The target is a bacterial NIPSNAP domain-containing protein.

Target sequence: MGKLMSGPIVEIRDYTIEAEWLEAYRQWAEEIAAPWLKANLDVIDFWMDCGIDADVGGSAPNVSPNGQPNVCWIIRWASKEDRDKGFAAFGSSPEWQAIWAQHPNANAYLHMNARFMEAVG

Starting binder: MSVFEQLYEDAKADGFSDAFLEAIAAYIYGLETTDDEAEKKMYTNLLQSMQIFAENHKRGEIYV

Structure prediction before any mutation:
């Protein structure tokens, strides 16, 4: 429960976009979605797979049949409370709704997750 | 009324932006008038993506 502990956090969003739709997603993200997100949220950056194979290891690796994420973007928030308010506001934004209307295929998200982390130190 | 026409009416009732509603209407028109199978798939995918957004919006969720 991060609501009452209002220190700065990042939200790391990882997606696995179905391979058939990845290039269409890339065009949508590059041309309109990522620029808008960077202008309206405190985004560190927005990245996509560059064709270099992931290194997966560890004594008990968690390997998905869908592969590794091929989209990642990271947002800074002053607190979890600010994140919840900011995320709700952005989803209700007419500008974001217009951007989403051009999304090529929302059924292409094979996996999505969001991790909330604080800085060490 | 088709499922996509219902999407339009539901989104309008829910206060979605004019741009969102105009896009639904334009994609329905494109889907109904094209004889190109690739364009039919494109318009169907666009409309389904808008359905997903509207459903997620009801739950306070956002895909990006």
């Amino acid at each position: 429960m991060g609501k009452l502990m209002s220190g700065p956090i990042v939200e790391i969003r990882d997606y696995t976009i179905e391979a058939e739709w990845l290039e269409a997603y890339r065009q949508w993200a590059e041309e309109i979605a990522a620029p808008w997100l960077k202008a309206n949220l405190d985004v560190i950056d927005f990245w996509m797979d560059c064709g270099i194979d992931a290194d997966v290891g560890g004594s008990a690796p968690n390997v998905s049949p869908n592969g590794q994420p091929n989209v990642c973007w990271i947002i800074r928030w002053a607190s979890k409370e600010d994140r919840d308010k900011g995320f709700a506001a952005f989803g209700s934004s007419p500008e974001w709704q217009a951007i989403w209307a051009q999304h090529p295929n929302a059924n292409a998200y094979l996996h999505m997750n969001a991790r909330f982390m604080e800085a060490v130190g | 009324m088709s499922v996509f026409e219902q999407l339009y009416e539901d989104a309008k009732a829910d206060g979605f932006s004019d741009a969102f509603l105009e896009a639904i209407a334009a994609y329905i028109y494109g889907l109904e008038t094209t004889d190109d199978e690739a364009e039919k798939k494109m318009y169907t995918n666009l409309l389904q993506s808008m359905q997903i957004f509207a459903e997620n919006h009801k739950r306070g969720e956002i895909y990006v």

Every structure and binding outcome here comes from prediction, and none has been measured.

## Mutant 1

Problem: Is F16Y, in a binder loop, likely to make the binder stickier toward the target?

Solution: Yes, it is predicted to be stickier, and F16Y enters the baseline. Tyrosine rests against target Gln97 as phenylalanine did, with no hydrogen bond to the target from its added hydroxyl. Elsewhere, binder Phe53 and His57 replace Ile62 against target Gly91, and binder Val64 leaves target Phe90. These shifts do not clearly explain the gain.

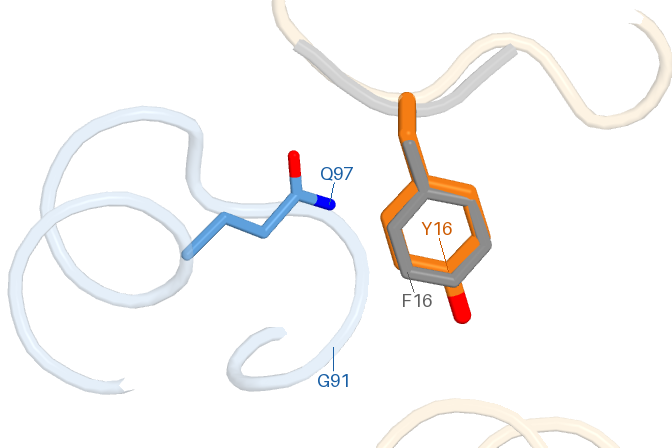
F16Y near target Gly91 and Gln97, with the old side chain gray, the new one orange and target residues blue. Only one of the repeated predictions is pictured each time, with dashes for its possible hydrogen bonds; the description keeps to bonds found in a majority of the models.

## Mutant 2

Problem: True or false: Y27F, in binder helix 2, would outperform the baseline in binding the target.

Solution: False, the two are predicted to tie, so Tyr27 stays. Removing the hydroxyl costs a hydrogen bond to the backbone of target Ala101, which the ring now only grazes. Either that bond matters little, or contacts regained by the binder's tail with target Phe90 and Gly91 compensate.

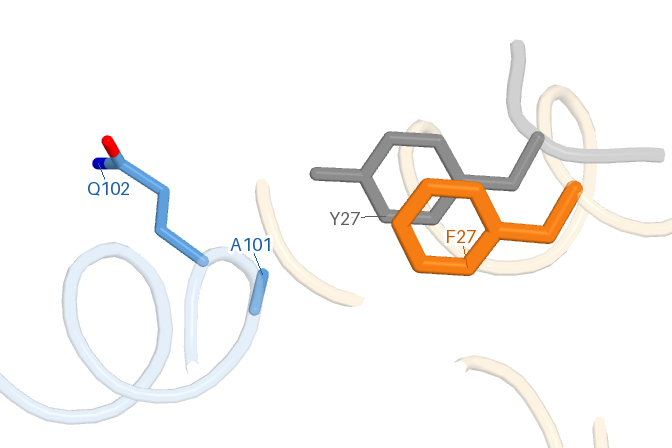
Y27F beside target Ala101 and Gln102.

## Mutant 3

Problem: Would K41Y, in binder helix 3, be preferred over the baseline for engaging the target?

Solution: No, neither is expected to bind better, and Lys41 remains. Tyrosine keeps lysine's contact with target Trp21 but gives up its salt bridge to target Glu20, suggesting that this charge pair is dispensable.

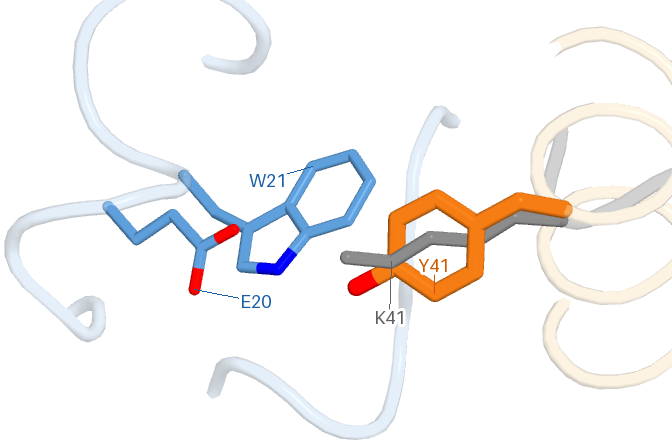
K41Y with target Glu20 and Trp21.

## Mutant 4

Problem: Are N45D and S49L, both in helix 3, likely to make the binder stickier?

Solution: No, it is predicted to be far less sticky, and both are dropped. In the baseline, binder Asn45 touches target Trp21 and Asn105, while binder Ser49 hydrogen-bonds with target Trp100 and the backbone of Asn105 and Ala106. The mutant cannot be placed reliably. Leucine may crowd this polar spot, but its effect cannot be separated from aspartate's.

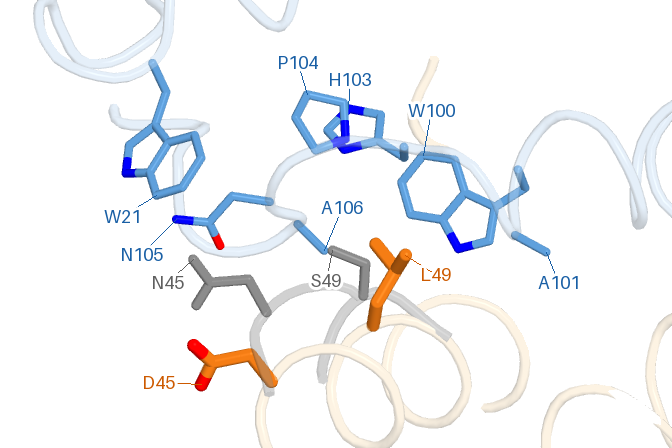
N45D and S49L among target Trp21, Trp100, Asn105 and Ala106.

## Mutant 5

Problem: True or false: I52E, in binder helix 3, would outperform the baseline.

Solution: False, it is modelled to underperform badly, so Ile52 stays. Isoleucine lies against target Ala106 and Asn107, whereas the mutant has no dependable binding arrangement. Partly burying a charge in place of a hydrocarbon is probably costly.

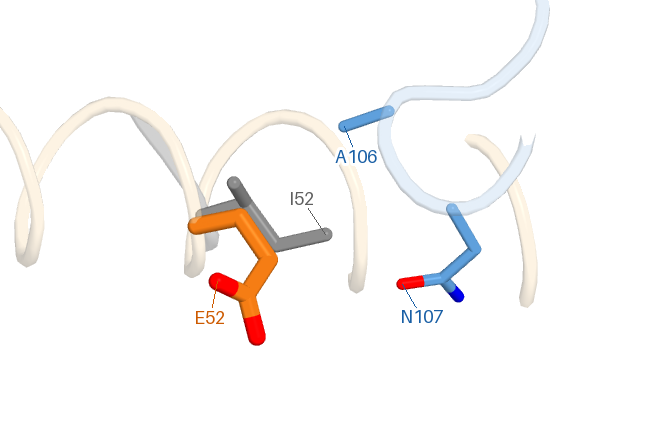
I52E next to target Ala106 and Asn107.

## Mutant 6

Problem: Would F53I, in binder helix 3, be preferred over the baseline?

Solution: No, the baseline is predicted to bind far better and is kept. Binder Phe53 spans target Gly91, Trp96, Gln97 and Trp100. With isoleucine the complex becomes uncertain, perhaps because a shorter, branched side chain cannot cover both tryptophans as a ring does.

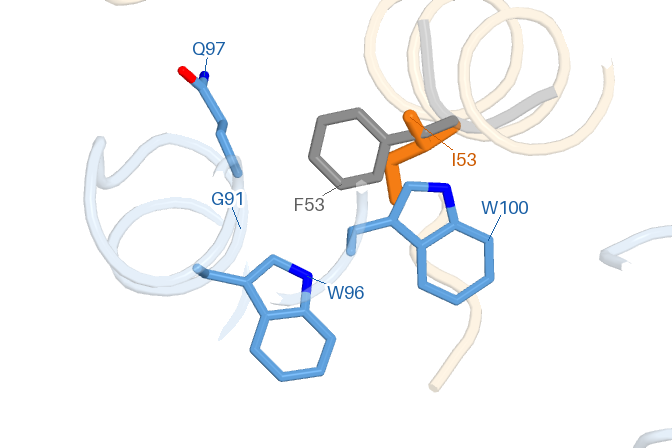
F53I facing target Gly91, Trp96, Gln97 and Trp100.

## Mutant 7

Problem: Are Y27R in helix 2 and K41R in helix 3 likely to make the binder stickier?

Solution: No, it is expected to be less sticky, and neither is kept. Binder Arg27 preserves the hydrogen bond to target Ala101, but Arg41 loses lysine's hold on target Glu20 and Trp21. Binder Asn45 also leaves target Asn105. These losses may outweigh a new hydrogen bond from binder His57 to target Ser92, though neither substitution can be blamed alone.

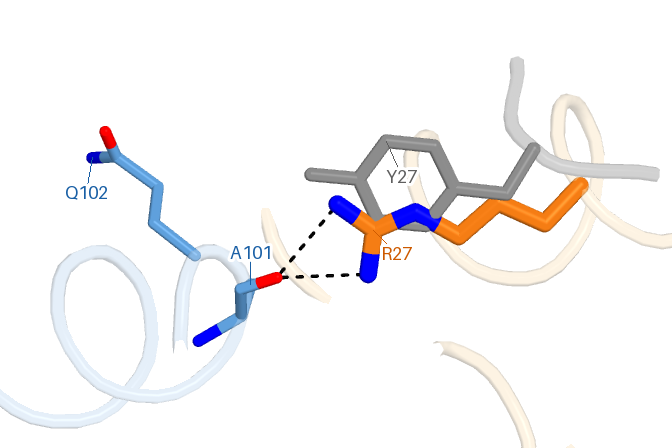
Y27R near target Ala101 and Gln102.

## Mutant 8

Problem: True or false: S49E, in binder helix 3, would beat the baseline at binding.

Solution: False, computed binding is far worse, so Ser49 stays. Serine hydrogen-bonds to the target backbone at Asn105 and Ala106, and no convincing complex emerges with glutamate. A long, charged side chain probably cannot fit so close to that backbone.

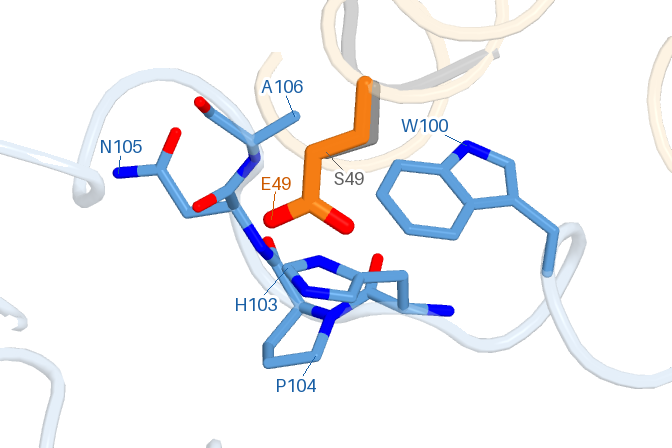
S49E overlaid on the baseline's pose, with target Trp100, Asn105 and Ala106.

## Mutant 9

Problem: Would a binder with F53M in helix 3 and V64Y at the tail's end be preferred over the baseline?

Solution: No, the baseline is modelled to bind much better and stands. Binder Val64 nestles against target Tyr15, Trp73 and Trp96, with backbone hydrogen bonds to target Tyr25 and Tyr109. The mutant's placement is unresolved. Tyrosine might overfill this pocket, methionine might poorly replace the ring at 53, or both.

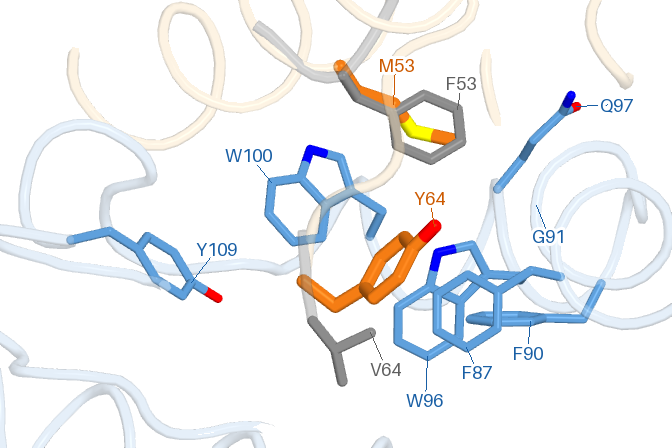
F53M and V64Y among target Phe90, Trp96, Trp100 and Tyr109.

## Mutant 10

Problem: Is Y63W, in the tail loop, likely to make the binder stickier?

Solution: Yes, it is predicted to be far stickier, and Y63W joins the baseline. Tryptophan keeps tyrosine's contacts with target Trp100, Tyr109 and Met112 and also reaches Ala106, while binder Val64 regains target Phe90. The larger ring plausibly fills this hydrophobic patch more completely.

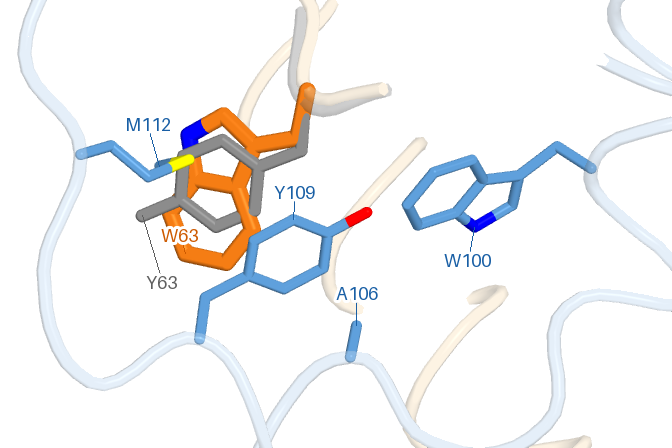
Y63W with target Trp100, Ala106, Tyr109 and Met112.

## Mutant 11

Problem: True or false: L46T, in binder helix 3, would outperform the baseline.

Solution: False, it is expected to fall far short, so Leu46 stays. Leucine sits against target Gln102, whereas threonine merely brushes target Ala101, and binder Tyr27 loses its hydrogen bond there. The shorter, branched side chain may leave this region poorly supported.

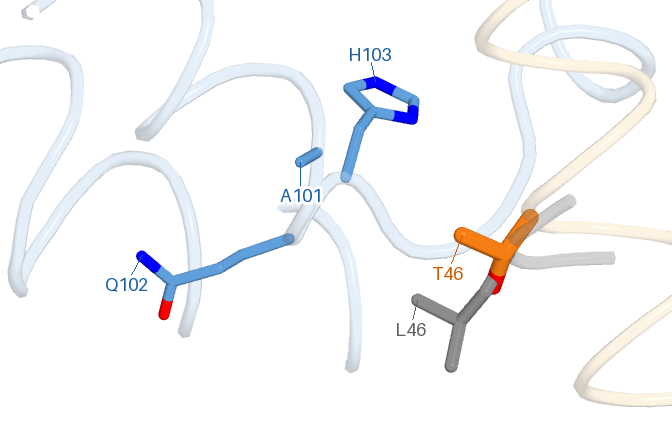
L46T beside target Ala101, Gln102 and His103.

## Mutant 12

Problem: Would N45Y, in binder helix 3, be preferred for engaging the target?

Solution: Yes, it is predicted to bind better and becomes the baseline. Tyrosine meets the same target residues as asparagine, Trp21 and Asn105. With partners unchanged, the reason is uncertain, though a broad ring may cover the tryptophan better than a small amide.

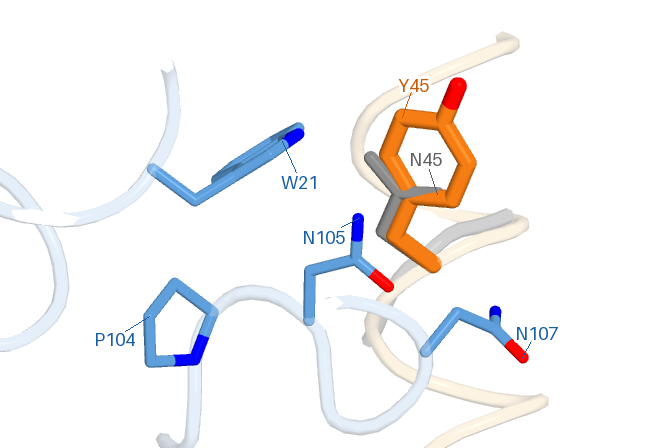
N45Y near target Trp21, Pro104, Asn105 and Asn107.

## Mutant 13

Problem: Are L46V in helix 3 and W63V in the tail likely to make the binder stickier?

Solution: No, it is computed to be much less sticky, and both are discarded. In the baseline, binder Leu46 touches target Gln102, and binder Trp63 covers target Trp100, Tyr109 and Met112. The mutant has no trustworthy docking position. Either valine could leave a gap.

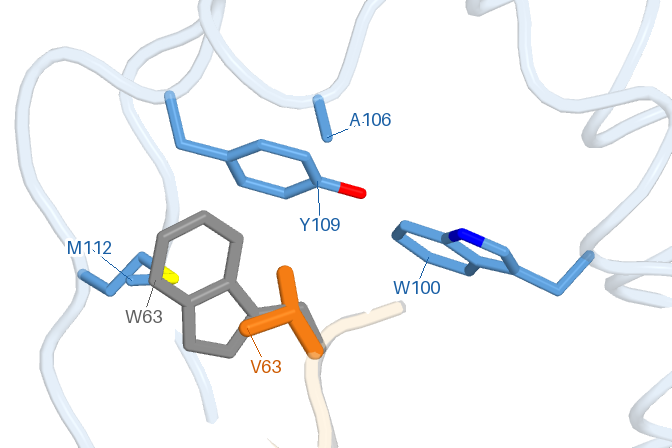
W63V facing target Trp100, Ala106, Tyr109 and Met112.

## Mutant 14

Problem: True or false: F20I, in binder helix 2, would outperform the baseline.

Solution: False, it is predicted to underperform by a wide margin, so Phe20 stays. The ring leans on target Gln97, and with isoleucine the binding geometry is unclear. Phenylalanine may supply needed reach or help brace the binder's own helices.

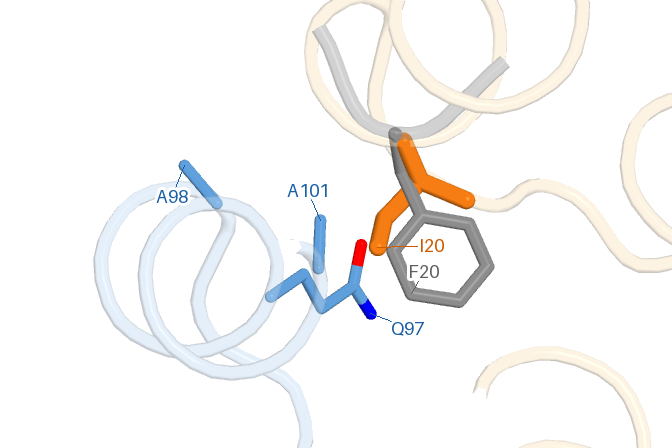
F20I with target Gln97, Ala98 and Ala101.

## Mutant 15

Problem: Would a binder with Y16N in the loop and A19H in helix 2 be preferred over the baseline?

Solution: No, the baseline is expected to bind far better and remains. Binder Tyr16 contacts target Gln97, while binder Ala19 just skims target Ala98. The mutant yields no reliable complex, which could reflect the lost ring, crowding by histidine, or both.

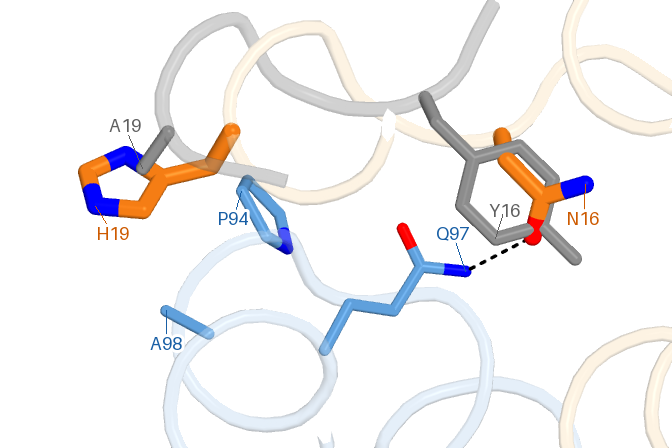
Y16N and A19H near target Pro94, Gln97 and Ala98.

## Mutant 16

Problem: Are F53Y and H57F, both in helix 3, likely to make the binder stickier?

Solution: Yes, it is modelled as stickier, and both enter the baseline. Binder Tyr53 keeps target Trp96 and Trp100, leaves Gln97 and hydrogen-bonds to the Gly91 backbone. Binder Phe57 extends histidine's contact with target Gly91 to Ser92. Together these gains seem to outweigh binder Trp63 parting from target Trp100, but neither substitution can take sole credit.

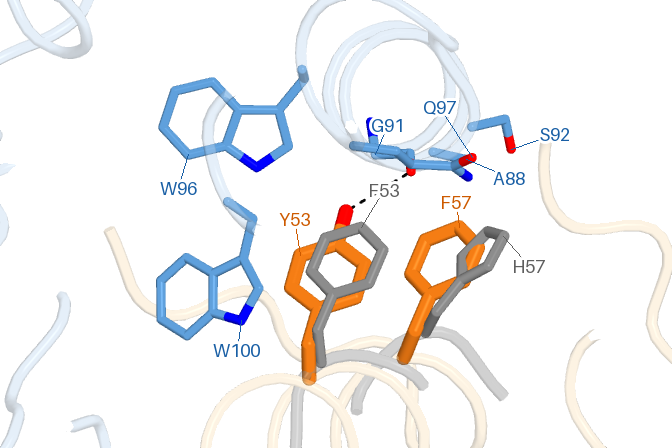
F53Y and H57F among target Gly91, Ser92, Trp96 and Trp100.

## Mutant 17

Problem: True or false: M50W, in binder helix 3, would outperform the baseline.

Solution: False, predicted binding is far worse, so Met50 stays. Methionine touches target Ala101, and tryptophan adds Gln97 and Trp100. Despite further new contacts, including a salt bridge from binder Glu61 to target Arg13, binder Tyr16 leaves target Gln97, and binder Ser17 and Tyr27 lose hydrogen bonds. The bulky ring may wedge that side of the binder away.

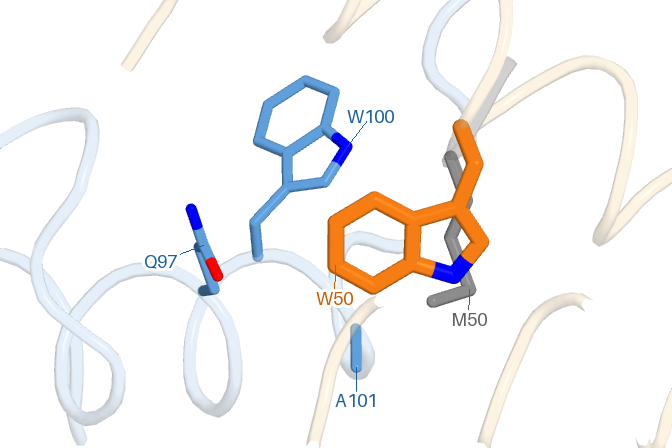
M50W beside target Gln97, Trp100 and Ala101.

## What the target wants

The best design carries F16Y, N45Y, F53Y, H57F and Y63W, and is predicted to bind far better than the start, with a confidently modelled interface.

Final binder: MSVFEQLYEDAKADGYSDAFLEAIAAYIYGLETTDDEAEKKMYTYLLQSMQIYAENFKRGEIWV

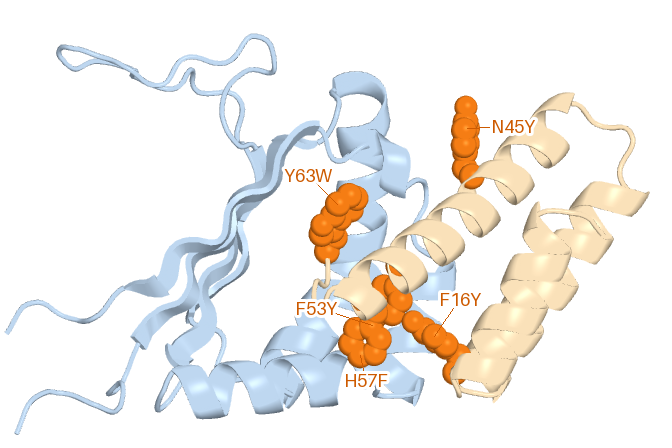
The final complex, with the target pale blue, the binder pale orange and side chains that differ from the start as orange spheres.

The predictions favor aromatic side chains at several binder positions. The largest gain comes from tryptophan at 63, against target Tyr109 and Met112. Tyrosine suits 45, beside target Trp21, while binder Tyr16 and Phe20 suit target Gln97. Binder Tyr53 and Phe57 are favored as a pair around target Gly91.

Elsewhere they favor keeping the binder's existing fit: small, polar Ser49 against the target backbone, hydrophobic Leu46, Met50 and Ile52, and probably compact Val64 in its aromatic pocket. Positions 27 and 41 each tolerate an aromatic substitution. The predictions argue against negative charge at 49 or 52, smaller branched residues at 20, 46 or 53, and tryptophan's bulk at 50, even though it adds contacts.